Substitutions in an antibody against an actinomycete glutaredoxin

Our target is a glutaredoxin from Actinomycetes, with this sequence: MTAAHDTEPVRITVVDAPGCHFCEDAHEALAAMVRAGHRLEVRTIGVGSSEGRALVQRHRAALSPLVLVDGAFFSHGRLPKGKLLQLLESRPSAPAHATTAEA

We start from this antibody Fv, numbered sequentially along each chain: VH: EVQLVESGGGLVQPGGSLRLSCAASGFTLSSSYMHWVRQAPGKGLEWVGAIIASFGLTNYADSVKGRFTISADTSKNTAYLQMNSLRAEDTAVYYCARLDIDGDTPYFAYWGQGTLVTVSS VL: DIQMTQSPSSLSASVGDRVTITCRASQVVDYYLAWYQQKPGKAPKLLIYAADNLHSGVPSRFSGSGSGTDFTLTISSLQPEDFATYYCQQTRRLPFTFGQGTKVEIK

Here is the predicted structure of the unmutated complex.
């Protein structure tokens, strides 16, 4: 099953906080990317949990939400949608068929 | 107009304590991020610490952990830096600065004018 | 912690000169880099954020470039009011560390 690497969804971790407008914006943006055909596996972790606190401390984040892509720091604060889309399109496993469906 | 005014600096002996204030006006402190930065005489800028309100956490430079505490009183729109067990190397001008954000990019556009702390026998 | 190293530590220049200051991070900071100007007895003043974005009200002779670990601040034609100390700062992760500063002096 070596083909699974080429189609494996991108793992997105969002560490969010209560009453966080940037967190709401991030979840809306990620949902829109999934609807547009991007293969994302989004996991949400509350900062109040032991795992959420550990991630914030490990990555030295200064703003909510903290966003990780495949376990690596991606952003903190307002999710930079263009930066994320560019990263997704540059990956070897990005699905090419989504582009032809738009034509 | 956004303004930040530090106060509470002065001369203190080693081992002593001092509490600095950062009075904010032109914005609401409870919806903002306040950081402390210091500068020893003739030296560069050193980040000291911050309260990260969205995560309910504080973070401090290793040089001050366990000795300094950052807090805020939102009813007075004022942030505080409590400094305990002071050492000669803590001698510096202390600034408060507001963290601003453009997208995911933090930066410090607004600074107070600073307050001098001198730790000397 | 991410260490920020500026070069040079000081320089002498004349009005009208092109001045270049470099900043290197010990780890990748992407574009999370700001430049500040500081005059004696004054608080730092923001010049550049996100590596290359000019802050509002800053003269266009100031520019920033670079990404990742290597960054440059350029003053295209030095003016009398530009004699100051300049600092870079990374804002990718806490602590938000500064470079040691570059003093620009009159030749």

All structures here are models, and computation rather than measurement decides whether a substitution strengthens, weakens or preserves binding.

We begin with heavy F55→L, in CDR-H2, and predicted affinity falls. The phenylalanine lies against the target's V47, V56, L63 and S64, a mostly hydrophobic patch, while the leucine finds no lasting contact. Both residues are nonpolar, so the likely difference is shape: a broad, flat ring can span a surface that a shorter, branched side chain cannot. The starting antibody remains our working design.

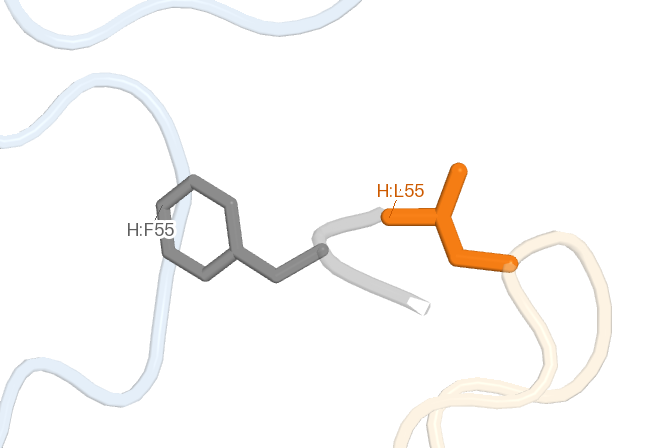
Heavy F55→L, with the old binder laid onto the new pose and no target residue near enough to draw; close-ups show the old side chain in gray, the new in orange and target residues in blue. Only one of the repeated predictions is pictured each time, with dashes for its possible hydrogen bonds; the text counts only contacts that most of the models share.

Next comes heavy I52→T + light Y32→P, which also lowers predicted affinity. Heavy I52, in CDR-H2, rests on the target's A62, and light Y32, in CDR-L1, grazes F73, F74, S75 and K83. Neither replacement holds on to the target. Some contacts appear elsewhere, but the salt bridge from light D30 to the target's K83 goes, as does the packing of heavy D104 on P80. Threonine offers less nonpolar surface and proline constrains a loop's backbone, so either could be responsible.

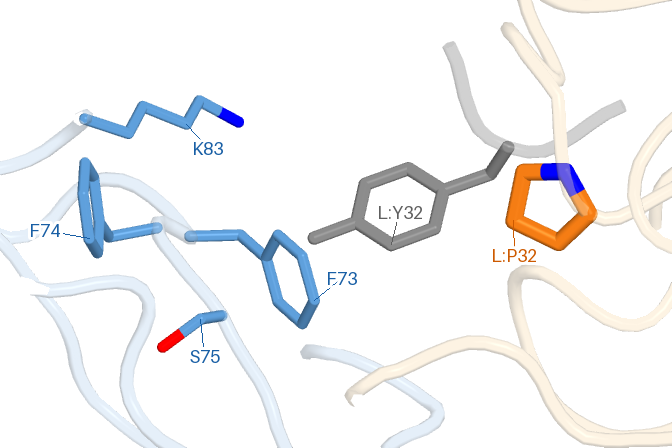
Light Y32→P, with target residues F73, F74, S75 and K83.

With light R93→Y + light L94→A, predicted affinity falls sharply. These CDR-L3 neighbours normally hold the target around R60. Light R93 hydrogen-bonds to the backbone of R58 and packs against R60 despite their like charges. Light L94 pairs its backbone with that of R60 and sets its side chain on A62. The variant cannot be placed reliably on the target, so we have no new contacts to read and cannot divide the blame.

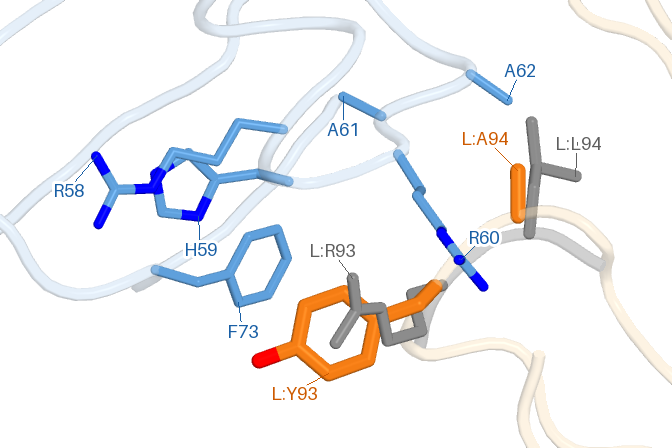
Light R93→Y + light L94→A, with target residues R58, H59, R60, A61, A62 and F73.

Heavy I101→V, in CDR-H3, leaves predicted affinity about level. Valine is isoleucine less a methyl group, and it still packs on the target's L63, which suggests that this contact does not need the extra length. Elsewhere, heavy F55 leaves the target's S64, light Y31 leaves K83, and light R93 loses its hydrogen bond to R58, all at little apparent cost. We keep the working design as it is.

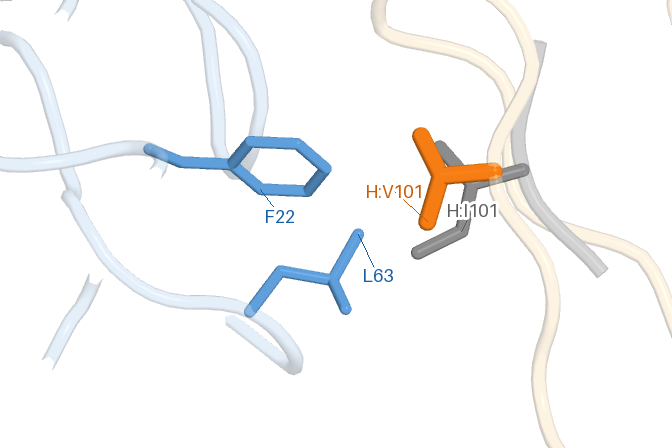
Heavy I101→V, with target residues F22 and L63.

Now take light L94→F on its own: the result is a large fall in predicted affinity. Where leucine sat on the target's A62 with its backbone bonded to R60, phenylalanine yields no dependable model of the complex. Any of these residues could in principle make the backbone bond, but only if the side chain lets the two loops approach. A reasonable inference is that leucine fits this spot closely and a rigid ring does not.

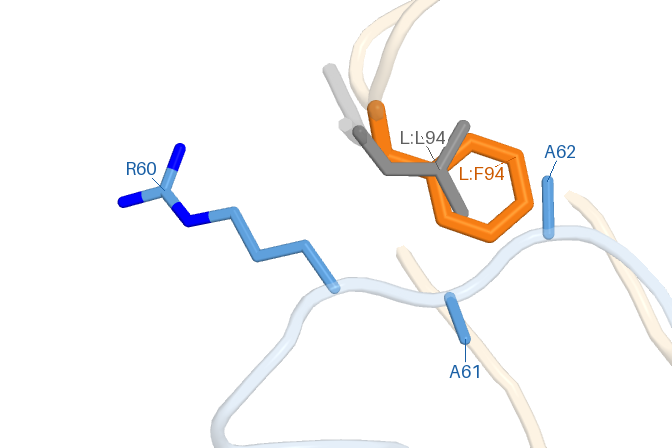
Light L94→F, with target residues R60, A61 and A62.

The combination heavy F55→L + light L94→W brings predicted affinity down as well. It removes the ring that covers the target's V47 and L63 and puts a still larger ring beside A62, and again the binding position is uncertain. Heavy F55→L was already unfavorable alone, so we cannot isolate the tryptophan's effect. Still, no design with alanine, phenylalanine or tryptophan at light 94 has matched the one with leucine.

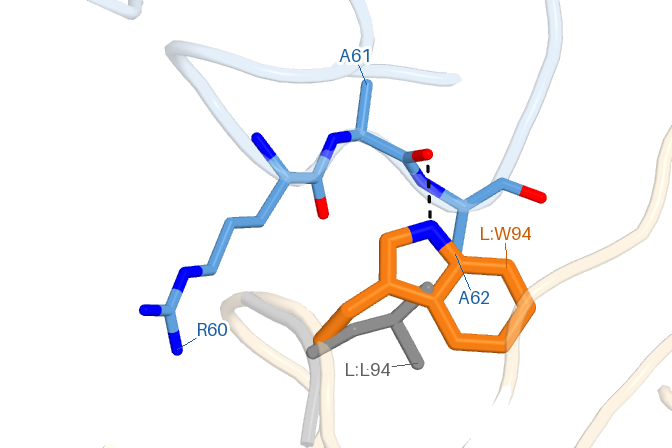
Light L94→W, with target residues R60, A61 and A62.

When we make heavy N59→R + light Y31→K, predicted affinity falls a long way. Heavy N59, in CDR-H2, only brushes the target's Q57, while light Y31, in CDR-L1, packs on K83. The variant has no trustworthy pose. Both substitutions add positive charge facing a surface that already carries R58, R60 and K83, so repulsion is a plausible cause, though we cannot assign it to either one.

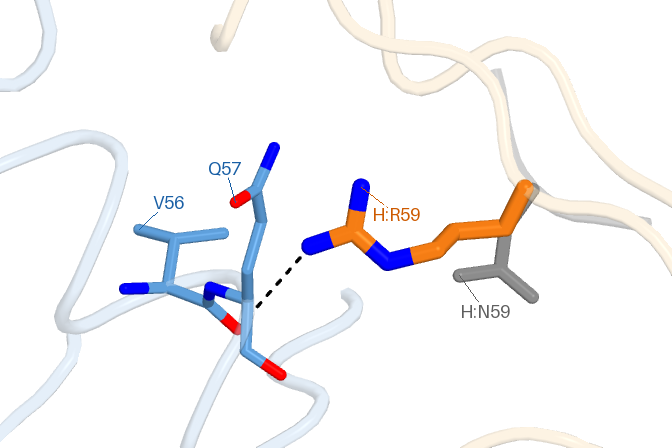
Heavy N59→R, with target residues V56 and Q57.

For heavy I101→V + light T91→S, predicted affinity rises. The valine keeps its place on the target's L63 and now also meets F22. In CDR-L3, serine skims the target's H76 just as threonine did, and light R93 loses its hydrogen bond to R58. Since the valine alone made little difference, the gain seems to need the serine, either by itself or in partnership. Perhaps the smaller residues let the loops settle more snugly, but the contacts at light 91 do not show why. Both substitutions enter the working design.

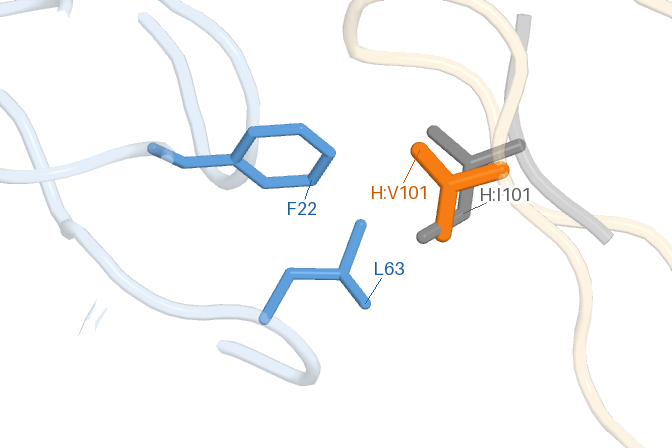
Heavy I101→V, with target residues F22 and L63.

On this new background, light R92→E causes predicted affinity to fall. The arginine, in CDR-L3, packs on the target's F73, whereas the glutamate forms a salt bridge with K83. The antibody shifts, and the heavy chain picks up backbone hydrogen bonds to the target's R53 and Q57. However, light L94 loses its backbone pairing with R60, light R93 comes off R60, and heavy D104 comes off P80. The new salt bridge apparently cannot pay for the contacts given up.

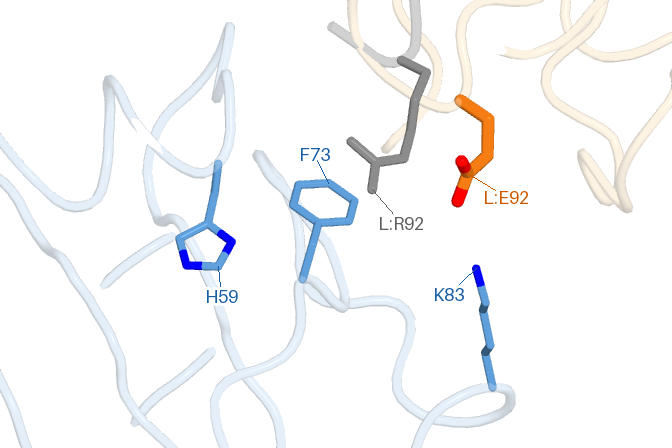
Light R92→E, with target residues H59, F73 and K83.

Light Y32→L + light R92→Y likewise gives a fall in predicted affinity. In the working design, both original residues lie against the target's F73. The leucine makes no persistent contact, while the new tyrosine hydrogen-bonds to K83 and, through its backbone, to H76. The antibody moves again, gaining some heavy-chain contacts but losing the same holds on the target's R60 and P80. Seeing those losses recur suggests that they matter more than the hydrogen bonds that replace them.

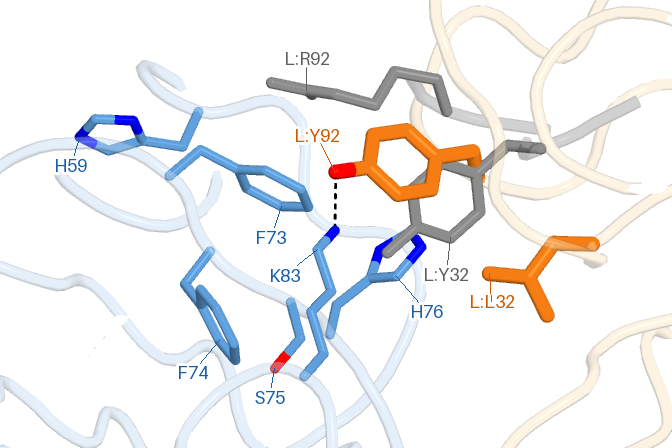
Light Y32→L + light R92→Y, with target residues H59, F73, F74, S75, H76 and K83.

We turn to light R92→K + light F96→Y, and predicted affinity falls steeply. These look like conservative changes in CDR-L3, yet no convincing complex emerges. Lysine keeps the charge but lacks the flat guanidinium group that can lie against a ring such as the target's F73. Tyrosine adds a hydroxyl where light F96 packs on the target's A62, perhaps with no partner to satisfy it. Either change could account for the loss.

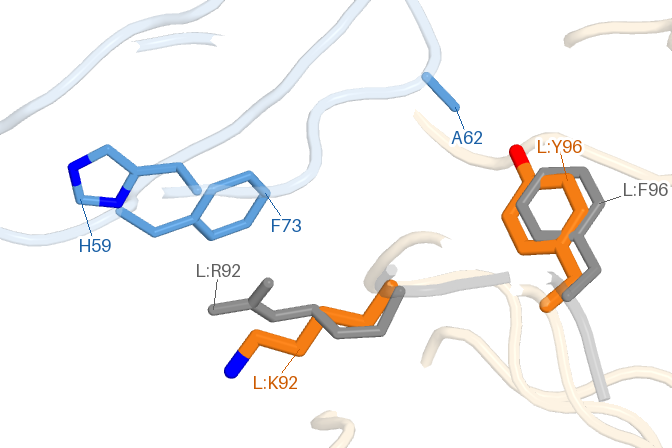
Light R92→K + light F96→Y, with target residues H59, A62 and F73.

Tested by itself, light R92→Y still lowers predicted affinity. Tyrosine packs on the target's F73 as arginine did, and light R93 now joins it there, so the contacts do not explain the result. What we can say is that keeping a contact with F73 is not enough. Glutamate and tyrosine each do worse than arginine as single substitutions, and the working design keeps light R92.

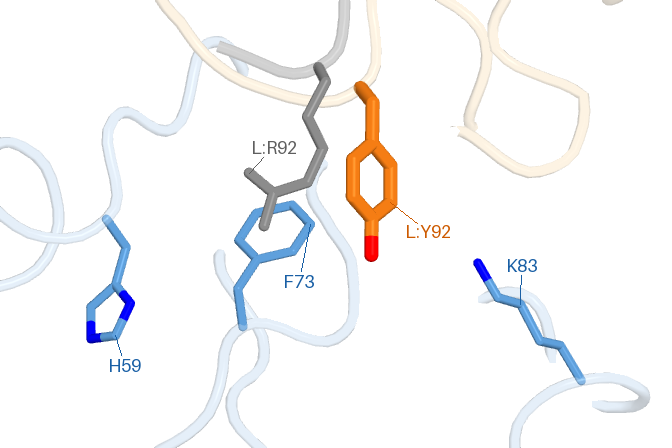
Light R92→Y, with target residues H59, F73 and K83.

A large fall in predicted affinity follows light Y32→H + light F96→E. The original aromatic residues pack on the target's F73 and A62 respectively, and without them the antibody has no well-defined position. Histidine is smaller and more polar than tyrosine, and glutamate brings a charge to a nonpolar contact, where shedding water is costly. Both are plausible penalties, and this design does not separate them.

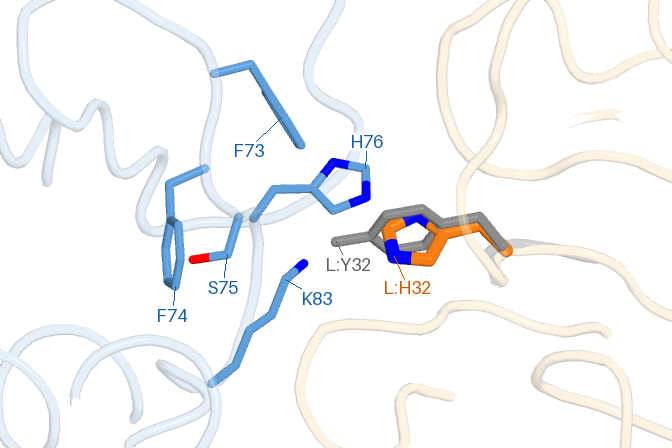
Light Y32→H, with the variant laid onto the earlier design's pose and target residues F73, F74, S75, H76 and K83 drawn.

With light Y31→D, predicted affinity rises. By this stage the tyrosine makes only glancing contact with the target's P80 and K83, and the aspartate makes no steady contact at all. Elsewhere, heavy Y33 gains packing on the target's A62. We see no new salt bridge, but a negative charge near a basic surface may help at longer range. That reading also fits the poor result of the pair that put lysine here. The aspartate joins the working design.

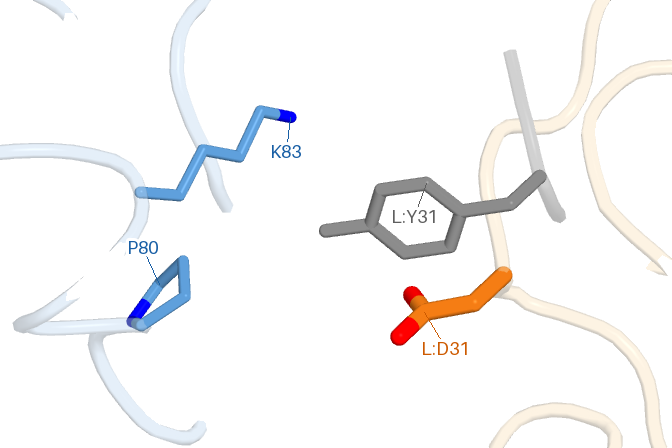
Light Y31→D, with target residues P80 and K83.

Heavy D102→L + heavy Y107→I raises predicted affinity too. Neither CDR-H3 position has a stable contact with the target before or after, but nearby heavy P106 now packs on the target's H76. The effect is probably indirect, perhaps through the shape of the loop, and we cannot credit either substitution separately. We carry both forward.

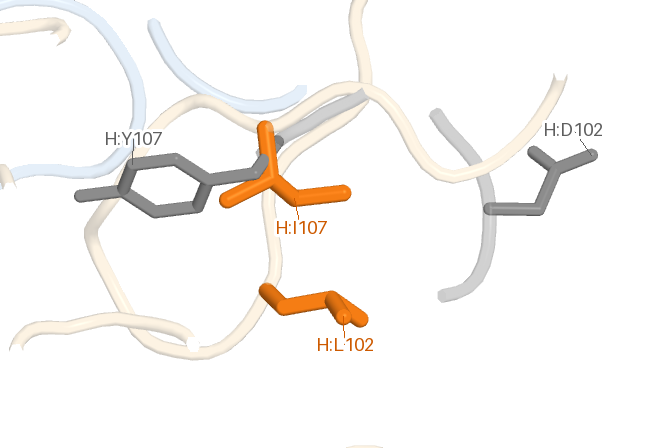
Heavy D102→L + heavy Y107→I, with the old binder laid onto the new pose and no target residue near enough to draw.

That gives us the best design overall: heavy I101→V + heavy D102→L + heavy Y107→I + light Y31→D + light T91→S. Its predicted affinity is far above that of the starting antibody, and its interface is modelled with confidence.

Here is its sequence: VH: EVQLVESGGGLVQPGGSLRLSCAASGFTLSSSYMHWVRQAPGKGLEWVGAIIASFGLTNYADSVKGRFTISADTSKNTAYLQMNSLRAEDTAVYYCARLDVLGDTPIFAYWGQGTLVTVSS VL: DIQMTQSPSSLSASVGDRVTITCRASQVVDDYLAWYQQKPGKAPKLLIYAADNLHSGVPSRFSGSGSGTDFTLTISSLQPEDFATYYCQQSRRLPFTFGQGTKVEIK

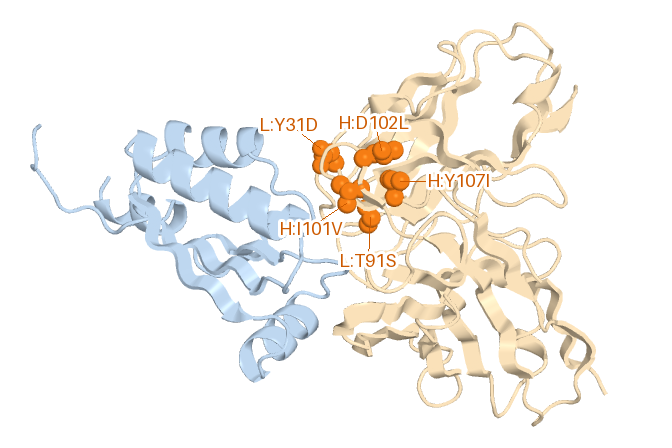
The whole final complex, with the target in pale blue, the binder in pale orange and the side chains that differ from the start as orange spheres.

So what does this target want from a binder? The predictions favor a close, largely nonpolar fit around its loop from R60 to S64. Leucine at light 94 pairs its backbone with R60 and packs on R60, A61 and A62, with light R93 against R60 and light F96 on A62. Heavy Y33, L99 and P106 gather around the target's L63. Heavy 55 does better with phenylalanine than leucine, and in the final model it covers the target's A17, P18 and V47. A small hydrophobic residue at heavy 101 serves for F22.

Along the target's strand from F73 to H76, the predictions favor arginine at light 92, tyrosine at light 32 and, together with heavy V101, serine at light 91. Acidic residues suit the basic rim: heavy D104 ends in a salt bridge with the target's R78, and aspartate is preferred at light 31.

The models argue against resizing light L94, making light F96 polar and adding positive charge at the rim, although much of that evidence comes from paired substitutions. They also disfavor new polar contacts that come at the price of the hold on the target's R60. The predicted gains come from keeping that core and making modest changes around it.